Side-chain recognition between a minibinder and a bacterial four-helix bundle

The side of a helical bundle poses a chemical problem for a binder, because nonpolar and charged groups lie close together on it. On this target, a bacterial four-helix bundle protein, alanines and leucines shared the site with arginine, lysine and glutamate.

Target sequence: MLRIYDVVLKMIAGLATIAEQIERRDSDLARQMRRAAASVALNTAEGMGNTAGHKRQRYQTALGSAREVMACVDVAKAMRYVTDVDADTVDHLDHVIATLVRLVRPGA

Starting minibinder, 66 residues: MSRREQLAVAQVELLEVISAEEIARLGPGAKKFVRDAISYLEENYGDNPEVRRISREKRKALREAE

Folding the sequences together gives this model.
């Protein structure tokens, strides 16, 4: 569990630079991405925090938000708001998505 | 900008987008995440005025939610 939490923090750190670049061109997209990133962090932390029956649902919400972050990055690239997206940040985001997919599987 | 500074900026920006009303509705795990983010900023950047502002604001929201 500490591994996903650490990767989420690394993802958020990398997204800060991307969000600033987007904000200069499209403040609505930047806000959307920042809120989605916050949702990943908050829902992942809540899923980790207890054994309540909502654990899988929290991870499902985090996963949807992580996919929304990726979509925001993809849109920003297509619109040319950003030029060279940090590969480490994308790798952290991919790692978060892959981990959350495993956490939402039945029997997980 | 150093990786340490990037993380601090990211945590401030994350805290900025979470309203006091949203903090009130967070479960225990997410509240812990918010507390941990504030503690990191205070411990490493406690002299920064923006860190002091966001810390006071979000700790107040956490207290009022209890």
């Amino acid at each position: 569990m500490l591994r996903i939490y650490d990767v989420v923090l690394k993802m958020i750190a990398g997204l800060a630079t991307i969000a600033e670049q987007i904000e200069r061109r499209d403040s609505d997209l930047a806000r959307q991405m920042r809120r989605a990133a916050a949702s990943v962090a908050l829902n992942t932390a809540e899923g980790m925090g207890n054994t309540a029956g909502h654990k899988r649902q929290r991870y499902q919400t985090a996963l949807g938000s992580a996919r929304e972050v990726m979509a925001c990055v993809d849109v920003a690239k297509a619109m040319r708001y950003v030029t060279d997206v940090d590969a480490d940040t994308v790798d952290h985001l991919d790692h978060v998505i892959a981990t959350l997919v495993r956490l939402v599987r039945p029997g997980a | 900008m150093s990786r340490r500074e990037q993380l601090a900026v990211a945590q401030v920006e994350l805290l900025e987008v979470i309203s006091a009303e949203e903090i009130a509705r967070l479960g225990p795990g997410a509240k812990k995440f918010v507390r941990d983010a504030i503690s990191y900023l205070e411990e490493n950047y406690g002299d920064n005025p923006e860190v002091r502002r966001i810390s006071r604001e979000k700790r107040k929201a956490l207290r009022e939610a209890e």

All structures and binding outcomes described here were predicted rather than measured. Each step made replacements in the best binder so far, called the parent, and only a variant that outranked it was carried forward.

The first step, E13F, replaced a glutamate in the binder's first helix that formed a salt bridge with target R34. Its predicted effect on binding was favorable, and the variant became the parent. The phenylalanine lay against target I12, A16, R34 and A37, and contacts appeared elsewhere along the helix. Covering this largely nonpolar patch was probably worth more than the charge pair.

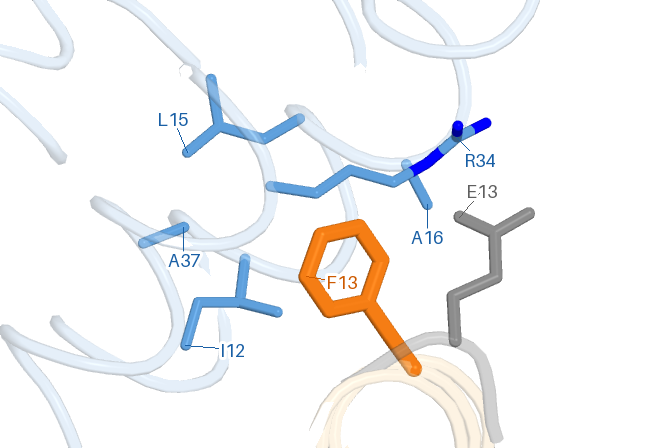
E13F beside target I12, A16, R34 and A37, with the old side chain gray, the new one orange and target residues blue. Throughout, dashed lines are the polar contacts of just the one model drawn; the description keeps to bonds found in a majority of the models.

F13Q+F33L changed that ring and another in the binder's third helix, which touched target Y5, L9, L42 and A45. Predicted engagement was reduced relative to the parent. Glutamine retained only target A16, while leucine reached target Y5, A41 and A45. Lost nonpolar contact at either position could have been responsible.

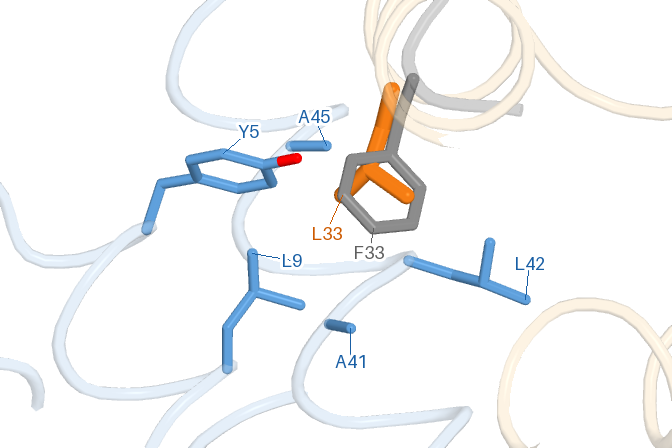
F33L among target Y5, L9, A41, L42 and A45.

F13E+D36Y took the ring off the patch around target I12 and replaced a third-helix aspartate that had no lasting contact. The variant was modelled as a much weaker binder. Tyrosine met target M1 and L9 and hydrogen-bonded to target D6. Glutamate paired with target R34 but lay near target E20, so repulsion may have compounded the lost packing.

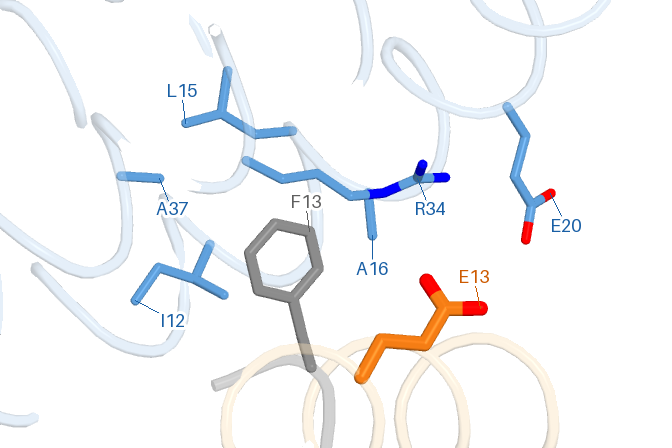
F13E near target I12, A16, E20 and R34.

Q6F+L14Y altered the first helix, where the glutamine grazed target K10 and A13 and the leucine rested on target I12, A38 and A41. The computed verdict on binding was strongly unfavorable. No reliable bound arrangement emerged. Tyrosine may have been too bulky for the leucine's place, although Q6F could also have contributed.

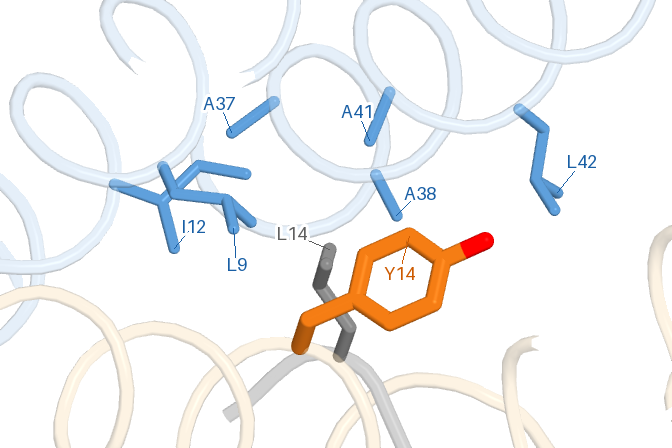
L14Y among target I12, A38, A41 and L42.

L14D+G27H replaced the same leucine and a loop glycine that brushed target E46. Modelled engagement fell far below the parent's, and the binder could not be placed with confidence. A carboxylate would plausibly be costly to bury against nonpolar side chains, but its effect was not separated from the loss of the flexible glycine.

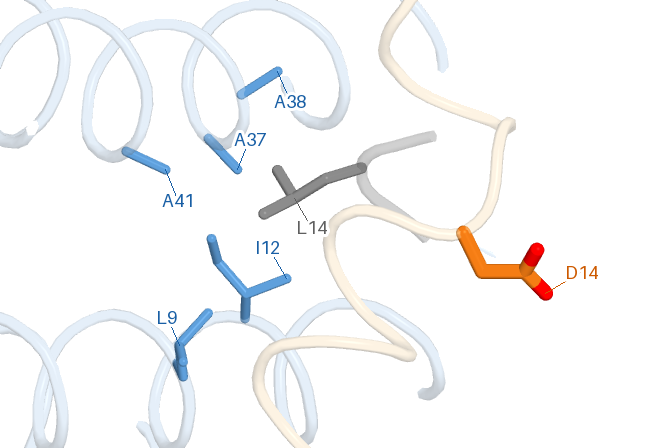
L14D laid onto the parent's pose, beside target I12, A38 and A41.

A10S+V17I changed two first-helix residues, an alanine against target L9, I12 and A13 and a valine against target R34, R35 and A38. The variant was predicted to be the weaker binder. Serine hydrogen-bonded to the target backbone at L9 and A13, and isoleucine kept target R34 and R35 but lost A38. The new bonds may not have repaid the cost of stripping water from a hydroxyl, or isoleucine may have fitted less well.

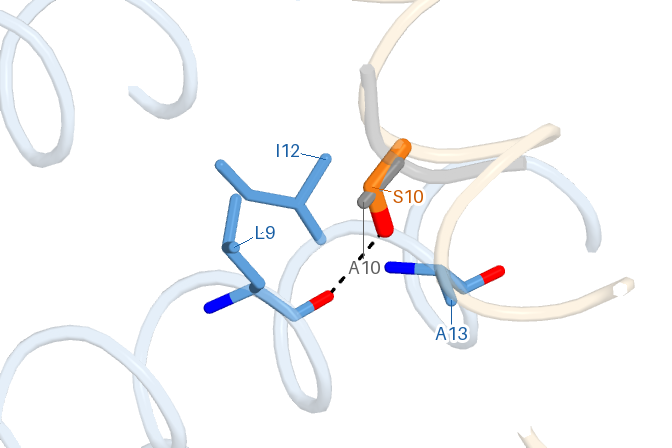
A10S facing target L9, I12 and A13.

V17A alone shortened the valine that spanned target R34, R35 and A38. The binding prediction was strongly unfavorable. Alanine touched only target R34, and binder L14 exchanged target I12 and A41 for L42. The valine's branches apparently both filled space and helped seat the helix.

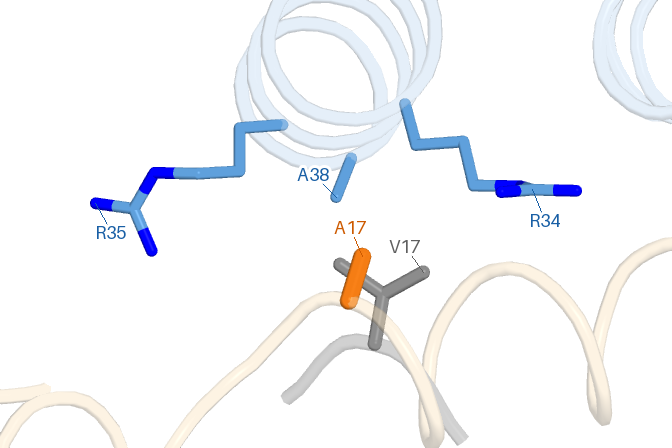
V17A facing target R34, R35 and A38.

L26V+A30K replaced a loop leucine at the edge of target L42 and a third-helix alanine that sat on that same residue, its backbone hydrogen-bonded to target E46. Predicted engagement was greatly reduced, and no dependable complex was obtained. Lysine may have been too long for so close an approach, though the loop change could have shared the blame.

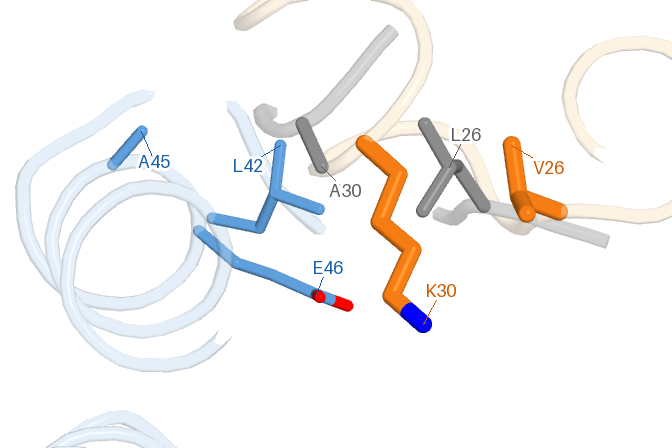
L26V+A30K near target L42, A45 and E46.

A30H changed only that alanine beside target L42 and E46. This variant was computed to bind far more weakly than the parent, again without a trustworthy pose. The likely explanation was that the binder's backbone came too near the target here to leave room for a ring.

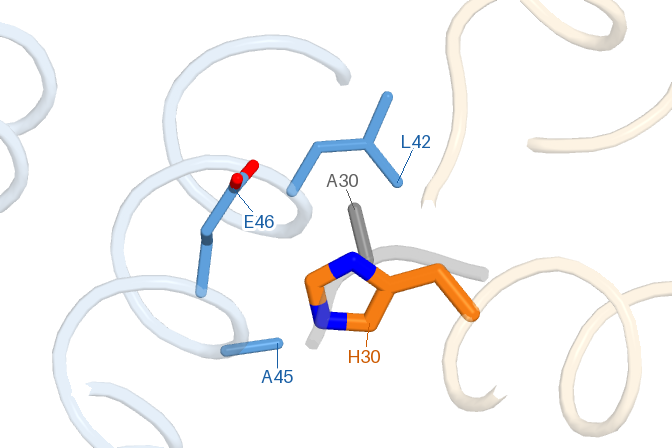
A30H near target L42, A45 and E46.

I18V+F33M trimmed a loop isoleucine touching target L42 and replaced the phenylalanine lying across target Y5, L9, L42 and A45. The predicted effect on binding was strongly favorable, and both replacements entered the parent. Valine still met target L42, while methionine exchanged target L9 for A41 and kept the other contacts. A smaller or more flexible side chain may have let the helices settle better, but the modest contact changes did not explain the size of the gain, and neither replacement was tested alone.

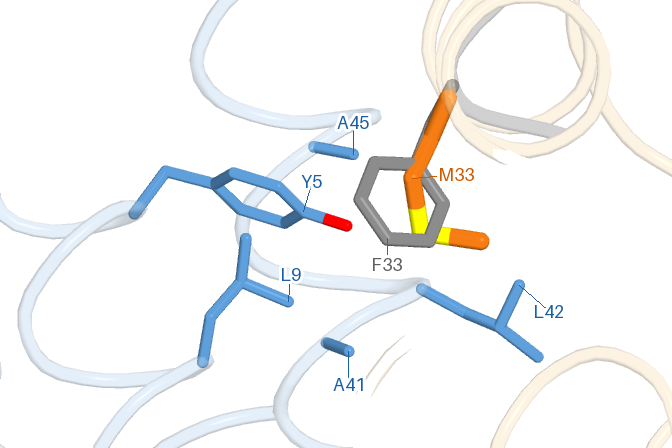
F33M among target Y5, L9, A41, L42 and A45.

V18F+P28H enlarged the new valine on target L42 and replaced a third-helix proline that skimmed target E46. Computed engagement dropped sharply relative to the parent. Phenylalanine reached target A38 as well as L42, and histidine remained peripheral. The contacts gave no clear cause, though crowding in the loop or loss of proline's rigidity was possible.

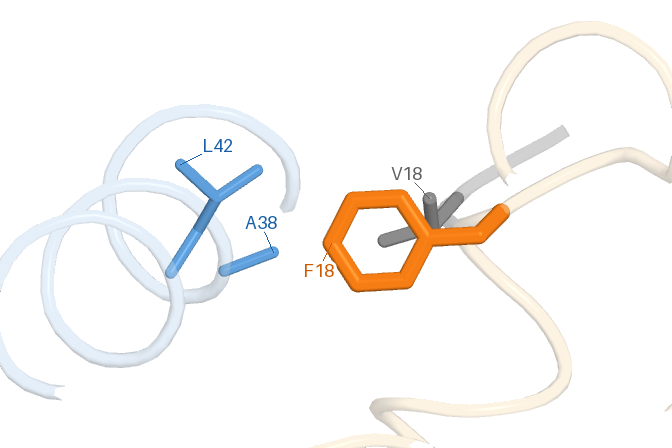
V18F beside target A38 and L42.

F13D+E22F removed the ring covering target I12, A16, R34 and A37, together with a second-helix glutamate paired with target R35. The variant was expected to be much the weaker binder, and its position on the target was uncertain. Giving up nonpolar packing and a salt bridge at once probably left too little to hold this end of the interface.

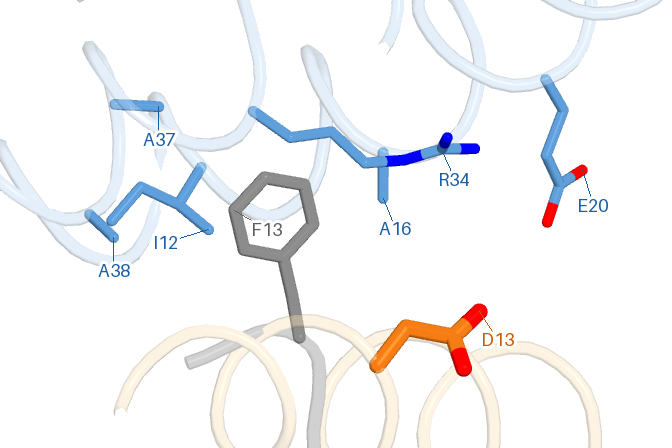
F13D laid onto the parent's pose, near target I12, A16, E20 and R34.

L14P+A30L replaced the first-helix leucine on target I12, A38 and A41 and the alanine next to target L42 and E46. The modelled effect on binding was strongly unfavorable, with no credible docked structure. Proline tends to disrupt helices, and leucine may have overfilled the alanine's space. Either could have sufficed.

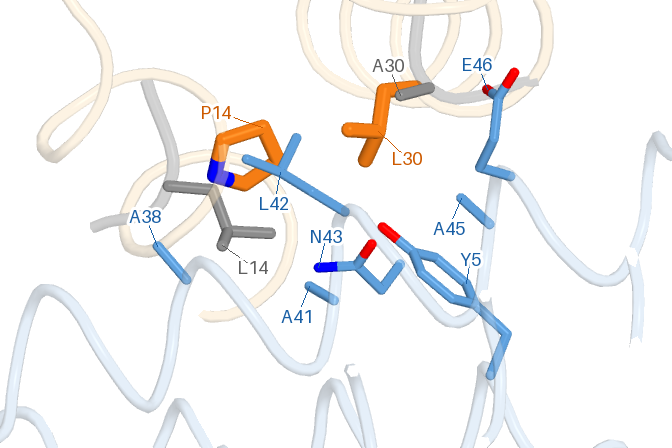
L14P+A30L laid onto the parent's pose, near target A38, A41, L42 and E46.

F13E, now made alone, replaced the ring on target I12, A16, R34 and A37. Predicted engagement was far below the parent's. The binder shifted, the glutamate found no stable partner, and binder G29 and A30 lost their backbone hydrogen bonds to target E46. The ring therefore seemed to help position the whole binder.

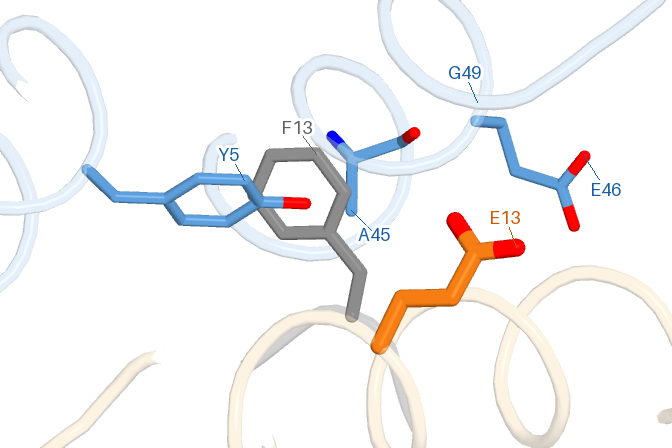
F13E, with the old binder laid onto the new pose and target Y5, A45, E46 and G49 drawn.

R3E+M33A reversed the charge of a first-helix arginine in marginal contact with target D6 and shortened the methionine on target Y5, A41, L42 and A45. The variant was predicted to be the stronger binder and became the parent. Glutamate formed a salt bridge with target K10, alanine only grazed target Y5 and A45, and binder L14 moved from target I12 and A41 to L42. The new charge pair may have helped, although the two effects were not separated. Bulk at binder position 33 appeared dispensable in this setting.

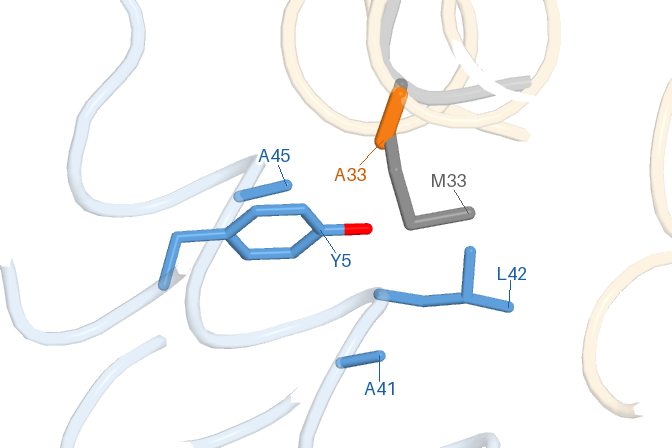
M33A among target Y5, A41, L42 and A45.

F13D+A33F removed the ring from the patch around target I12 and enlarged the alanine lying lightly against target Y5 and A45. The computed effect on binding was unfavorable. Aspartate paired with target R34, and phenylalanine spread over target Y5, L9, A41, L42 and A45, but binder A10 lost target L9 and A13. A ring in the third helix apparently could not make up for losing the one in the first.

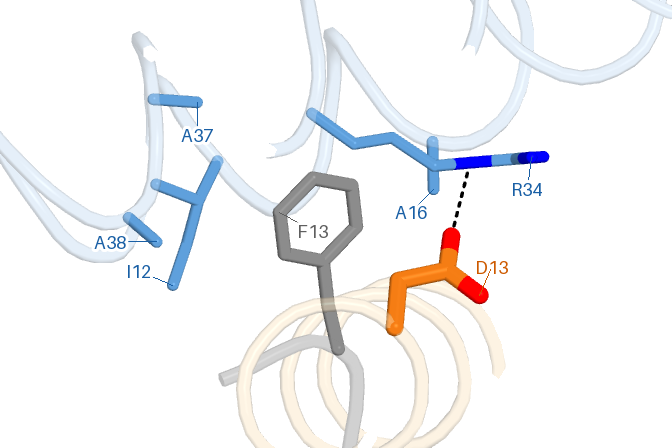
F13D beside target I12, A16, R34 and A37.

The best design of the series carried R3E+E13F+I18V+F33A. Its predicted binding ranked far above that of the start, and its interface was modelled with confidence.

Its sequence: MSEREQLAVAQVFLLEVVSAEEIARLGPGAKKAVRDAISYLEENYGDNPEVRRISREKRKALREAE

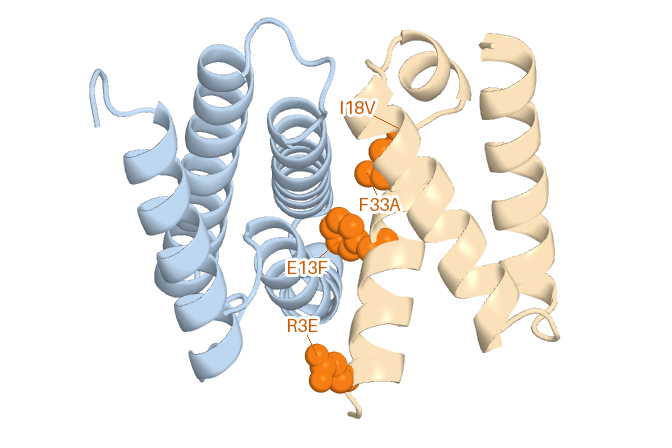
The whole final complex, with the target pale blue, the binder pale orange and side chains that differ from the start as orange spheres.

The predictions favored a nonpolar face on the binder's first helix. The clearest evidence was for binder F13, covering target I12, A16, R34 and A37, and binder V17, against target R34, R35 and A38. A small A10 and an aliphatic L14 completed that face, though these were varied only in pairs. Around target L42, the favored binder had a compact V18, retained L26 and kept a small A30, with the backbone of G29 and A30 bonded to target E46. Binder position 33 did not need a large side chain. At the margins, binder E3 and E22 paired with target K10 and R35, although neither bridge was tested alone.

The predictions disfavored an acidic residue at binder position 13, truncation at 17 and added bulk at 30. On the weaker evidence of paired replacements, they also argued against aspartate, tyrosine or proline at 14 and a ring at 18.